Scientist: The target is an S24 family peptidase from Shewanella algae, possibly just one domain of it.

Target sequence: MEKICLTEDQPLEWLISGNDSLKEFVTIPGLELAASAGDGSYVISEDESQGIKVTKHWLHEKGLCQKSLVMIKTVGDSMLPTIPEGASIIVDTTDKLYQREGVYAIRNGEELCVKRLRYDSFEQELNIISDNPLYPIRTVKSDKLVNVCVIGRVVKLLVDI

Starting minibinder: HSRRSAERLRAMAATLKRLARDDPAAFRQQADSVADRAIEILEEDGSEEVEALAWRLSRLFVLYGPIAERLQRAAQRVEERRRQ

How does this design sit?

Colleague: All the structures here, and all the effects on binding, come from prediction, with no laboratory measurement behind them. The binder has four helices. Its third lays Trp55, Arg59 and Leu60 against the target, and the following loop puts Val62 on target Leu31 and Leu63 on target Ser41 and Leu112. Binder Glu51 and Glu79 form salt bridges with target Lys67, as binder Lys17 and Arg56 do with target Glu46. Each mutant is compared with the template, the best design so far.

Scientist: What happens with lysine in place of Glu51 and glutamate in place of Arg59?

Colleague: That mutant is far inferior by the score. The template's Glu51 pairs with target Lys67, and its Arg59 rests on target Pro29 and Val70. The mutant has no reliable placement, so repulsion from target Lys67 and Glu46 is only a plausible explanation.

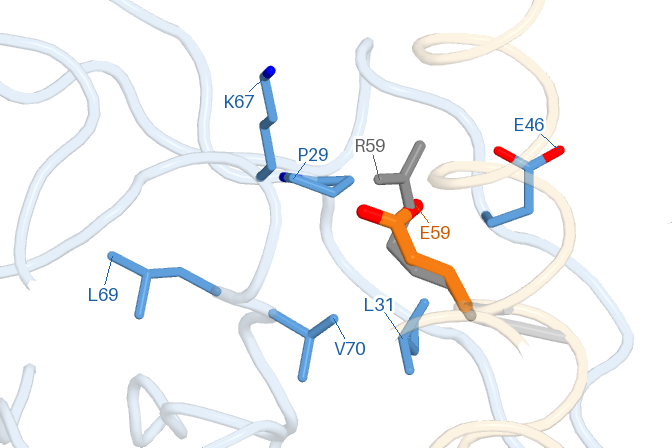
Glutamate in place of Arg59, overlaid on the earlier pose near target Pro29, Glu46 and Val70, with the old side chain gray, the new orange and target residues blue. These views use one predicted model apiece and draw its polar contacts as dashes; the discussion ignores those that don't recur across predictions.

Scientist: And leucine in place of Phe27?

Colleague: Predicted binding is about the same, so the template stays. Phenylalanine only grazes target Tyr42, whereas leucine settles against it, as does binder Tyr64. The extra contact brings no evident benefit.

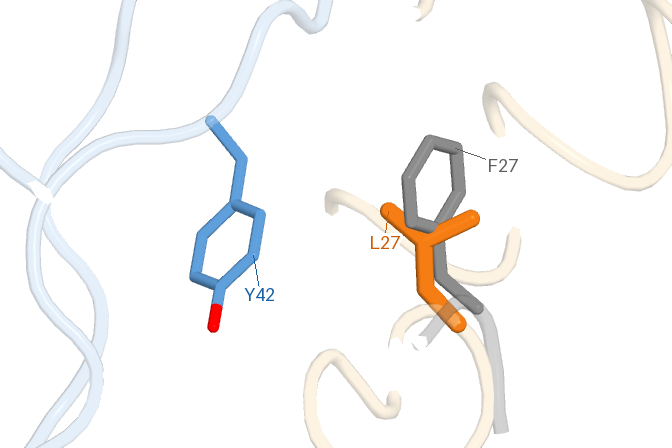
Leucine in place of Phe27, beside target Tyr42.

Scientist: What about valine in place of Glu79?

Colleague: It is predicted to bind more weakly. Valine is short and uncharged, and hardly reaches target Lys67. Losing that salt bridge probably outweighs a new contact between binder Gln72 and target Thr94.

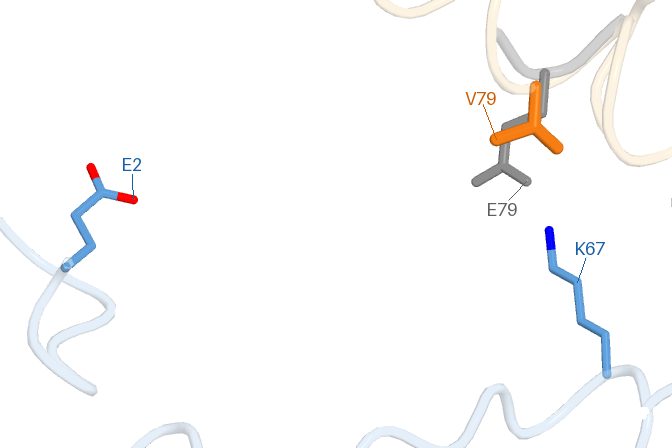
Valine in place of Glu79, with target Glu2 and Lys67.

Scientist: How does lysine in place of Arg56 fare?

Colleague: About level by the score, and it is not kept. Lysine still lies against target Glu46 but loses the salt bridge. A new one, from binder Glu69 to target Lys96, may compensate.

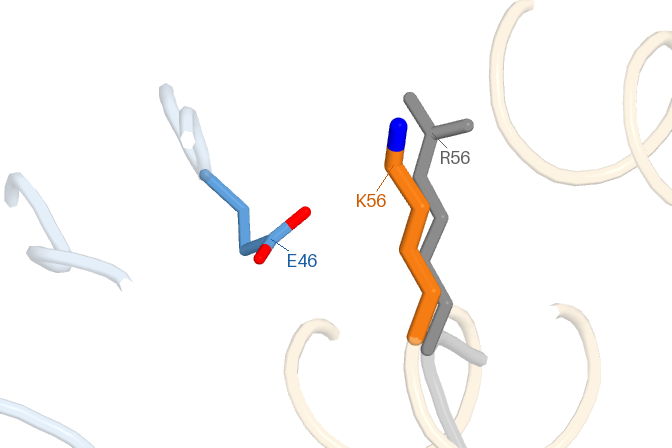
Lysine in place of Arg56, beside target Glu46.

Scientist: Take isoleucine in place of Val62, with alanine in place of Val78.

Colleague: This mutant is superior by the score and becomes the template. Isoleucine keeps valine's contact with target Leu31 and also reaches target Ile151, a sensible match for that hydrophobic patch. Binder position 78 has no lasting contact either way. Isoleucine is the likelier contributor, though the pair is not separated.

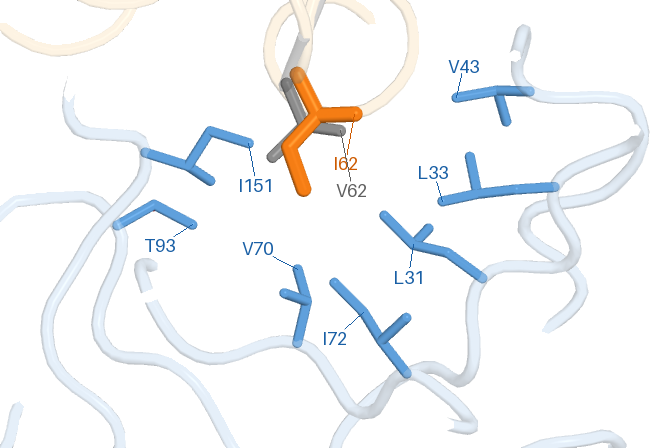
Isoleucine in place of Val62, among target Leu31, Val43 and Ile151.

Scientist: Suppose this template gets lysine in place of Glu51, glutamate in place of Arg59 and glutamine in place of Glu69.

Colleague: Predicted binding is far weaker. The same charge reversals now accompany removal of the acid that pairs with target Lys96. Again the binder has no dependable pose, so I cannot describe new contacts or divide the blame.

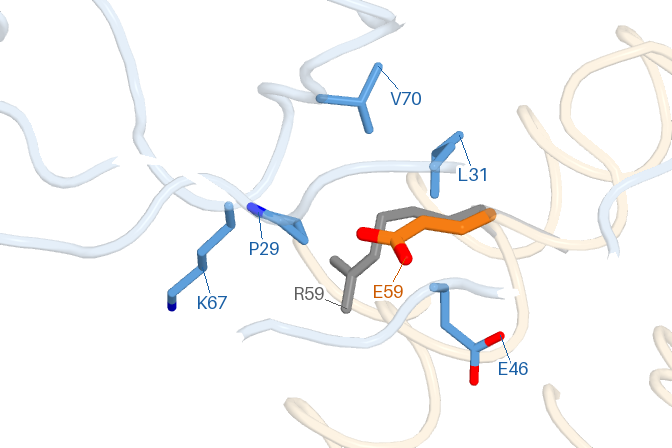
Glutamate in place of Arg59, overlaid on the earlier pose near target Leu31, Glu46 and Val70.

Scientist: What of glutamate in place of Lys17, glutamine in place of Glu51 and aspartate in place of Leu60?

Colleague: By the score, far inferior. The binder loses the salt bridges from Lys17 to target Glu46 and from Glu51 to target Lys67. Where its Leu60 lay on target Val43 and Glu46, aspartate puts negative charge beside that glutamate. Any of these could contribute.

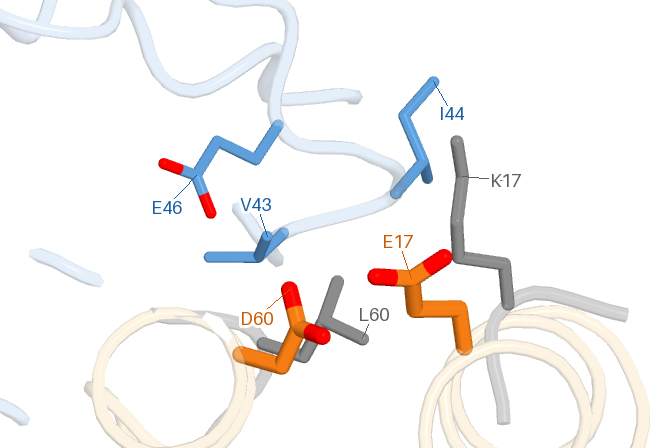
Aspartate in place of Leu60 and glutamate in place of Lys17, near target Val43, Ile44 and Glu46.

Scientist: And alanine in place of Leu63?

Colleague: The prediction is weaker binding. Leucine fits against target Ser41, Arg107 and Leu112. Alanine keeps the backbone hydrogen bond to Arg107 and touches target Tyr42, but seems too small to fill the site.

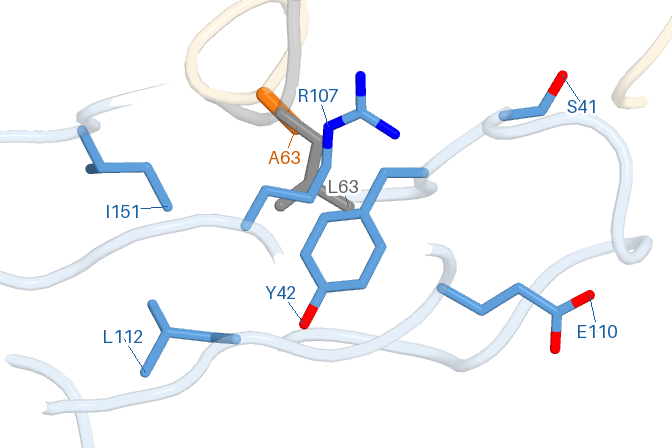
Alanine in place of Leu63, with target Ser41, Tyr42, Arg107 and Leu112.

Scientist: What does proline in place of Gly65 do?

Colleague: It is predicted to bind more tightly, and is carried forward. Glycine, at the start of the binder's fourth helix, merely brushes target Lys96 and Cys149. Proline's ring sits on target Cys149, Val150 and Ile151, adding nonpolar contact and perhaps stiffening the turn. Target Glu46 also swaps its salt bridge from binder Lys17 to Arg59.

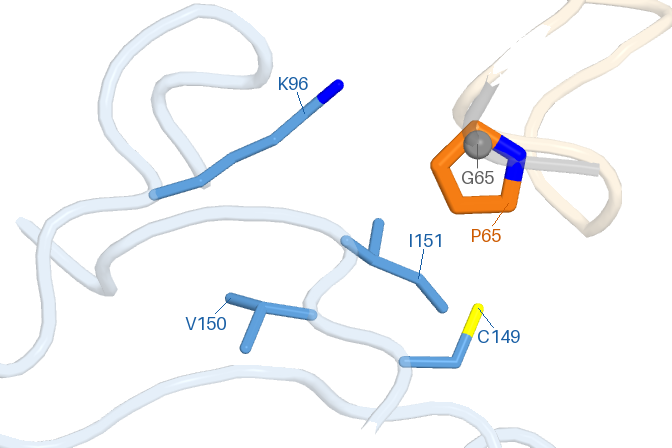
Proline in place of Gly65, with target Lys96, Cys149, Val150 and Ile151.

Scientist: How about histidine in place of Phe27?

Colleague: The score is essentially unchanged, and so is the template. Neither ring keeps a steady contact with the target, which may explain the indifference.

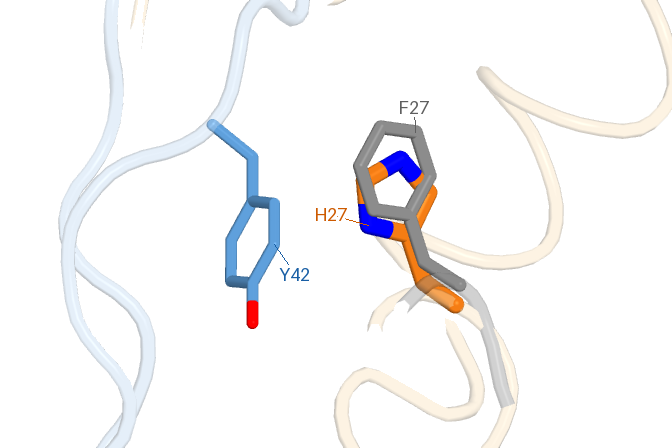
Histidine in place of Phe27, near target Tyr42.

Scientist: Consider aspartate in place of Lys17 and threonine in place of Ile62.

Colleague: That pair is inferior by the score. Binder position 17 only skims the target before and after. The smaller, more polar threonine keeps target Leu31 but trades Ile151 for Ile44. The pose also shifts, and salt bridges to target Lys67 and Lys96 disappear, so the cost may be spread widely.

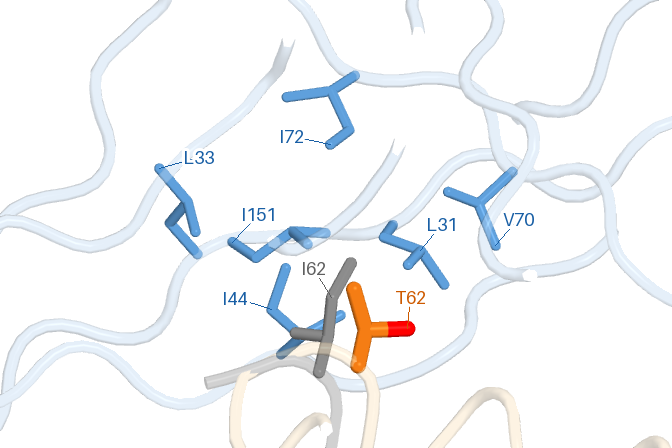
Threonine in place of Ile62, with target Leu31, Ile44 and Ile151.

Scientist: What does alanine in place of Leu63 do now that the binder has Pro65?

Colleague: Once more, binding is predicted to be weaker. Alanine holds the backbone hydrogen bond to target Arg107, but exchanges leucine's packing there for contact with target Tyr42. Proline apparently does not make up for the missing bulk.

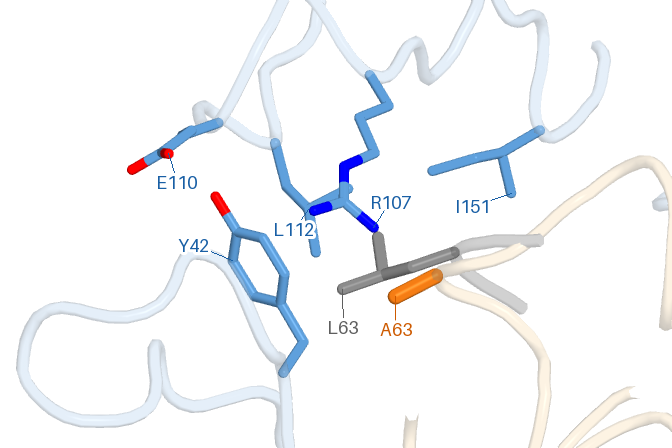
Alanine in place of Leu63, near target Tyr42, Arg107 and Leu112.

Scientist: And leucine in place of Lys17, valine in place of Ile62 and aspartate in place of Gln72?

Colleague: The mutant comes out inferior by the score. The binder's new leucine gains contact along target Val43, Ile44 and Ser45. However, valine no longer reaches target Ile151, and aspartate loses glutamine's hydrogen bond to target Thr93. Those losses presumably outweigh the gain.

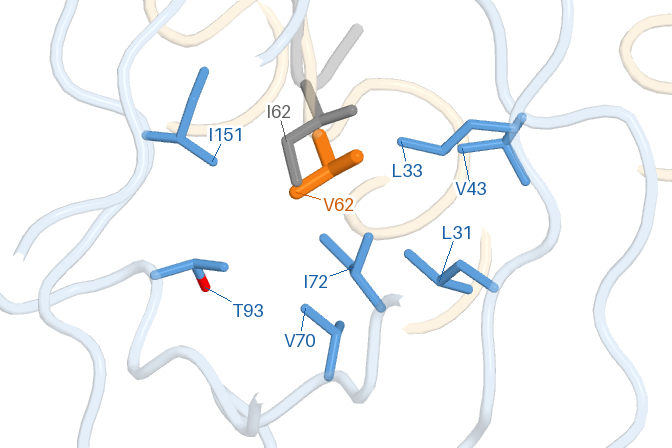
Valine in place of Ile62, with target Leu31, Thr93 and Ile151.

Scientist: What about methionine in place of Leu63?

Colleague: Tighter binding is predicted, and this becomes the template. Leucine here contacts target Arg107. Methionine keeps that contact and the backbone hydrogen bond, while reaching target Ser41, Glu111 and Leu112. Its longer, flexible chain seems to follow this surface better.

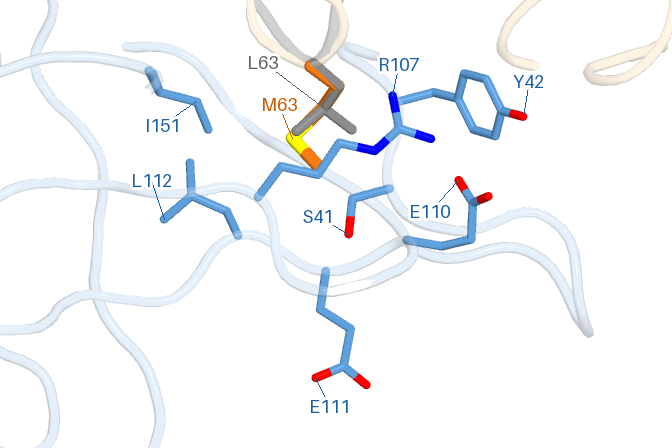
Methionine in place of Leu63, among target Ser41, Arg107, Glu111 and Leu112.

Scientist: Take methionine in place of Phe27, isoleucine in place of Arg59 and histidine in place of Gln72.

Colleague: It is predicted to bind far more weakly. Binder position 27 still has no stable contact. Isoleucine keeps target Leu31 and Val70 but loses Pro29, and histidine drops the hydrogen bond to target Thr93. Binder Glu79 also loses its salt bridge to target Lys67. No single cause can be picked out.

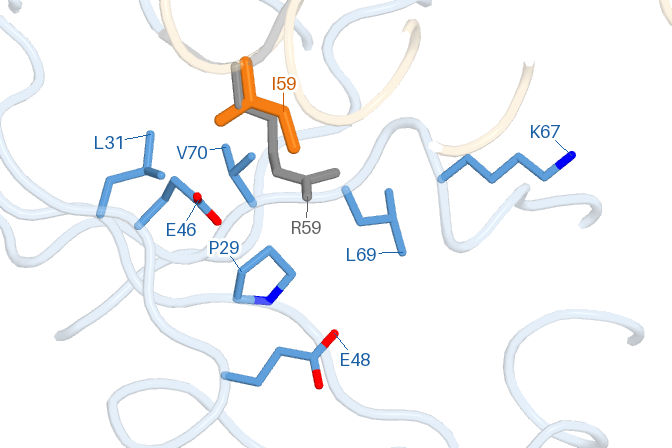
Isoleucine in place of Arg59, with target Pro29, Leu31 and Val70.

Scientist: How does asparagine in place of Met63 fare?

Colleague: It is far inferior by the score. Asparagine forms hydrogen bonds with target Ser41 and keeps the backbone bond to target Arg107, but methionine's broad packing is gone. Polar bonds seem a poor substitute for nonpolar bulk here.

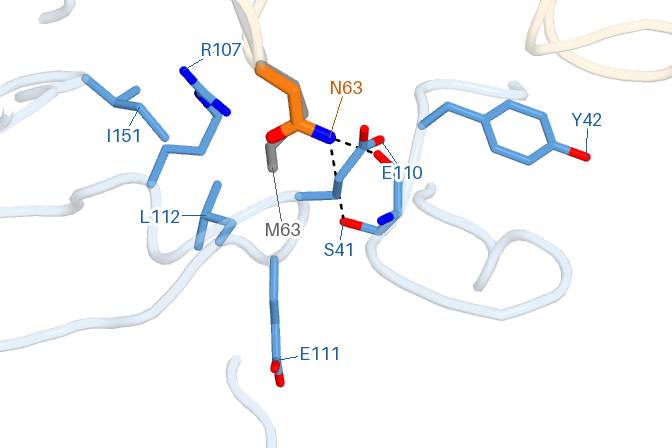
Asparagine in place of Met63, with target Ser41, Arg107 and Leu112.

Scientist: And isoleucine in place of Phe27, glycine in place of Glu51 and histidine in place of Glu79?

Colleague: Predicted binding weakens. Isoleucine gains contact with target Tyr42, but the binder's glycine and histidine both give up salt bridges to target Lys67. Leaving that lysine without its partners is the likely cost, and glycine may also loosen the helix.

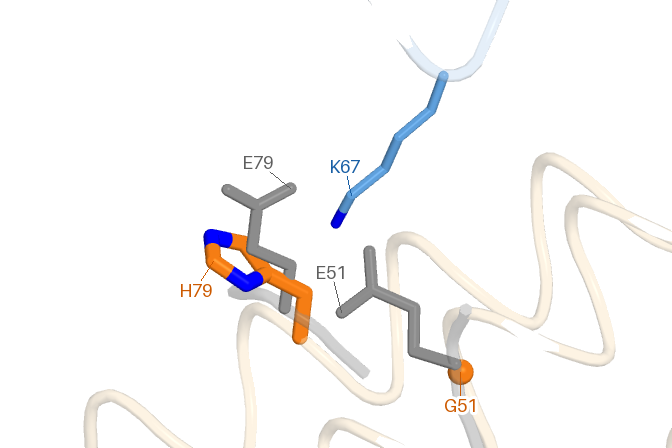
Histidine in place of Glu79 and glycine in place of Glu51, near target Lys67.

Scientist: What happens with serine in place of Asp32, asparagine in place of Arg59 and phenylalanine in place of Leu60?

Colleague: This mutant is superior by the score and takes over as the template. Binder position 32 has no steady contact before or after. Asparagine gives up target Pro29 and Leu31, keeps Val70 and donates a hydrogen bond to Glu46. Phenylalanine, broader than leucine, covers target Glu46 as well as Val43. Binder Arg56 now reaches target Pro29, and binder Ala20 and Arg21 meet target Ile44, though binder Ile62 leaves target Ile151. The credit belongs to the combination.

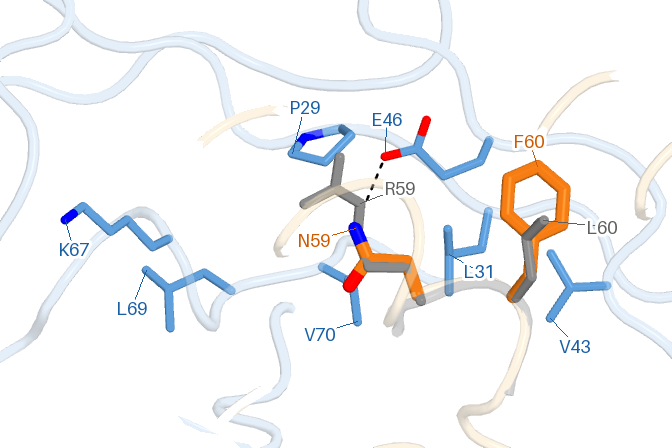
Asparagine in place of Arg59 and phenylalanine in place of Leu60, with target Pro29, Val43, Glu46 and Val70.

Scientist: Which design is best overall?

Colleague: That last one, which is far superior to the start by the score and has a confidently predicted interface. It carries Ser32, Asn59, Phe60, Ile62, Met63, Pro65 and Ala78.

Final sequence: HSRRSAERLRAMAATLKRLARDDPAAFRQQASSVADRAIEILEEDGSEEVEALAWRLSNFFIMYPPIAERLQRAAQRAEERRRQ

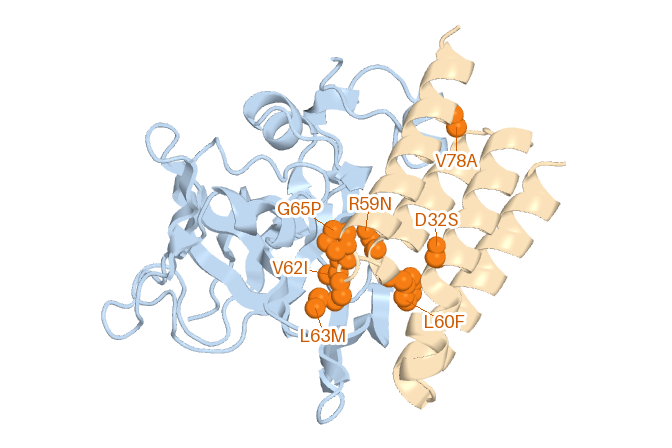
The final complex, with the target pale blue, the binder pale orange and side chains that differ from the start as orange spheres.

Scientist: So what does this target want from a binder?

Colleague: The predictions favor nonpolar side chains in and just after the loop between the third and fourth helices. The clearest cases are methionine at binder position 63, against target Arg107 and Leu112, and proline at 65, against target Cys149 and Ile151. Isoleucine at 62 and phenylalanine at 60 appear to suit target Leu31 and Val43, though neither is tested alone. Binder Trp55 stays on target Lys67, Ser68 and Thr94 in the final design, but is never varied.

Around that core, they favor acids at binder positions 51 and 79 near target Lys67, although only Glu51 keeps its salt bridge in the final model. Hydrogen bond donors such as binder Arg56 and Asn59 suit target Glu46, and binder Gln72 suits target Thr93. Binder position 27 seems tolerant. The things to avoid are a small or polar residue at 63, acids at 59 or 60 beside target Glu46, and removing or reversing the negative charges facing target Lys67.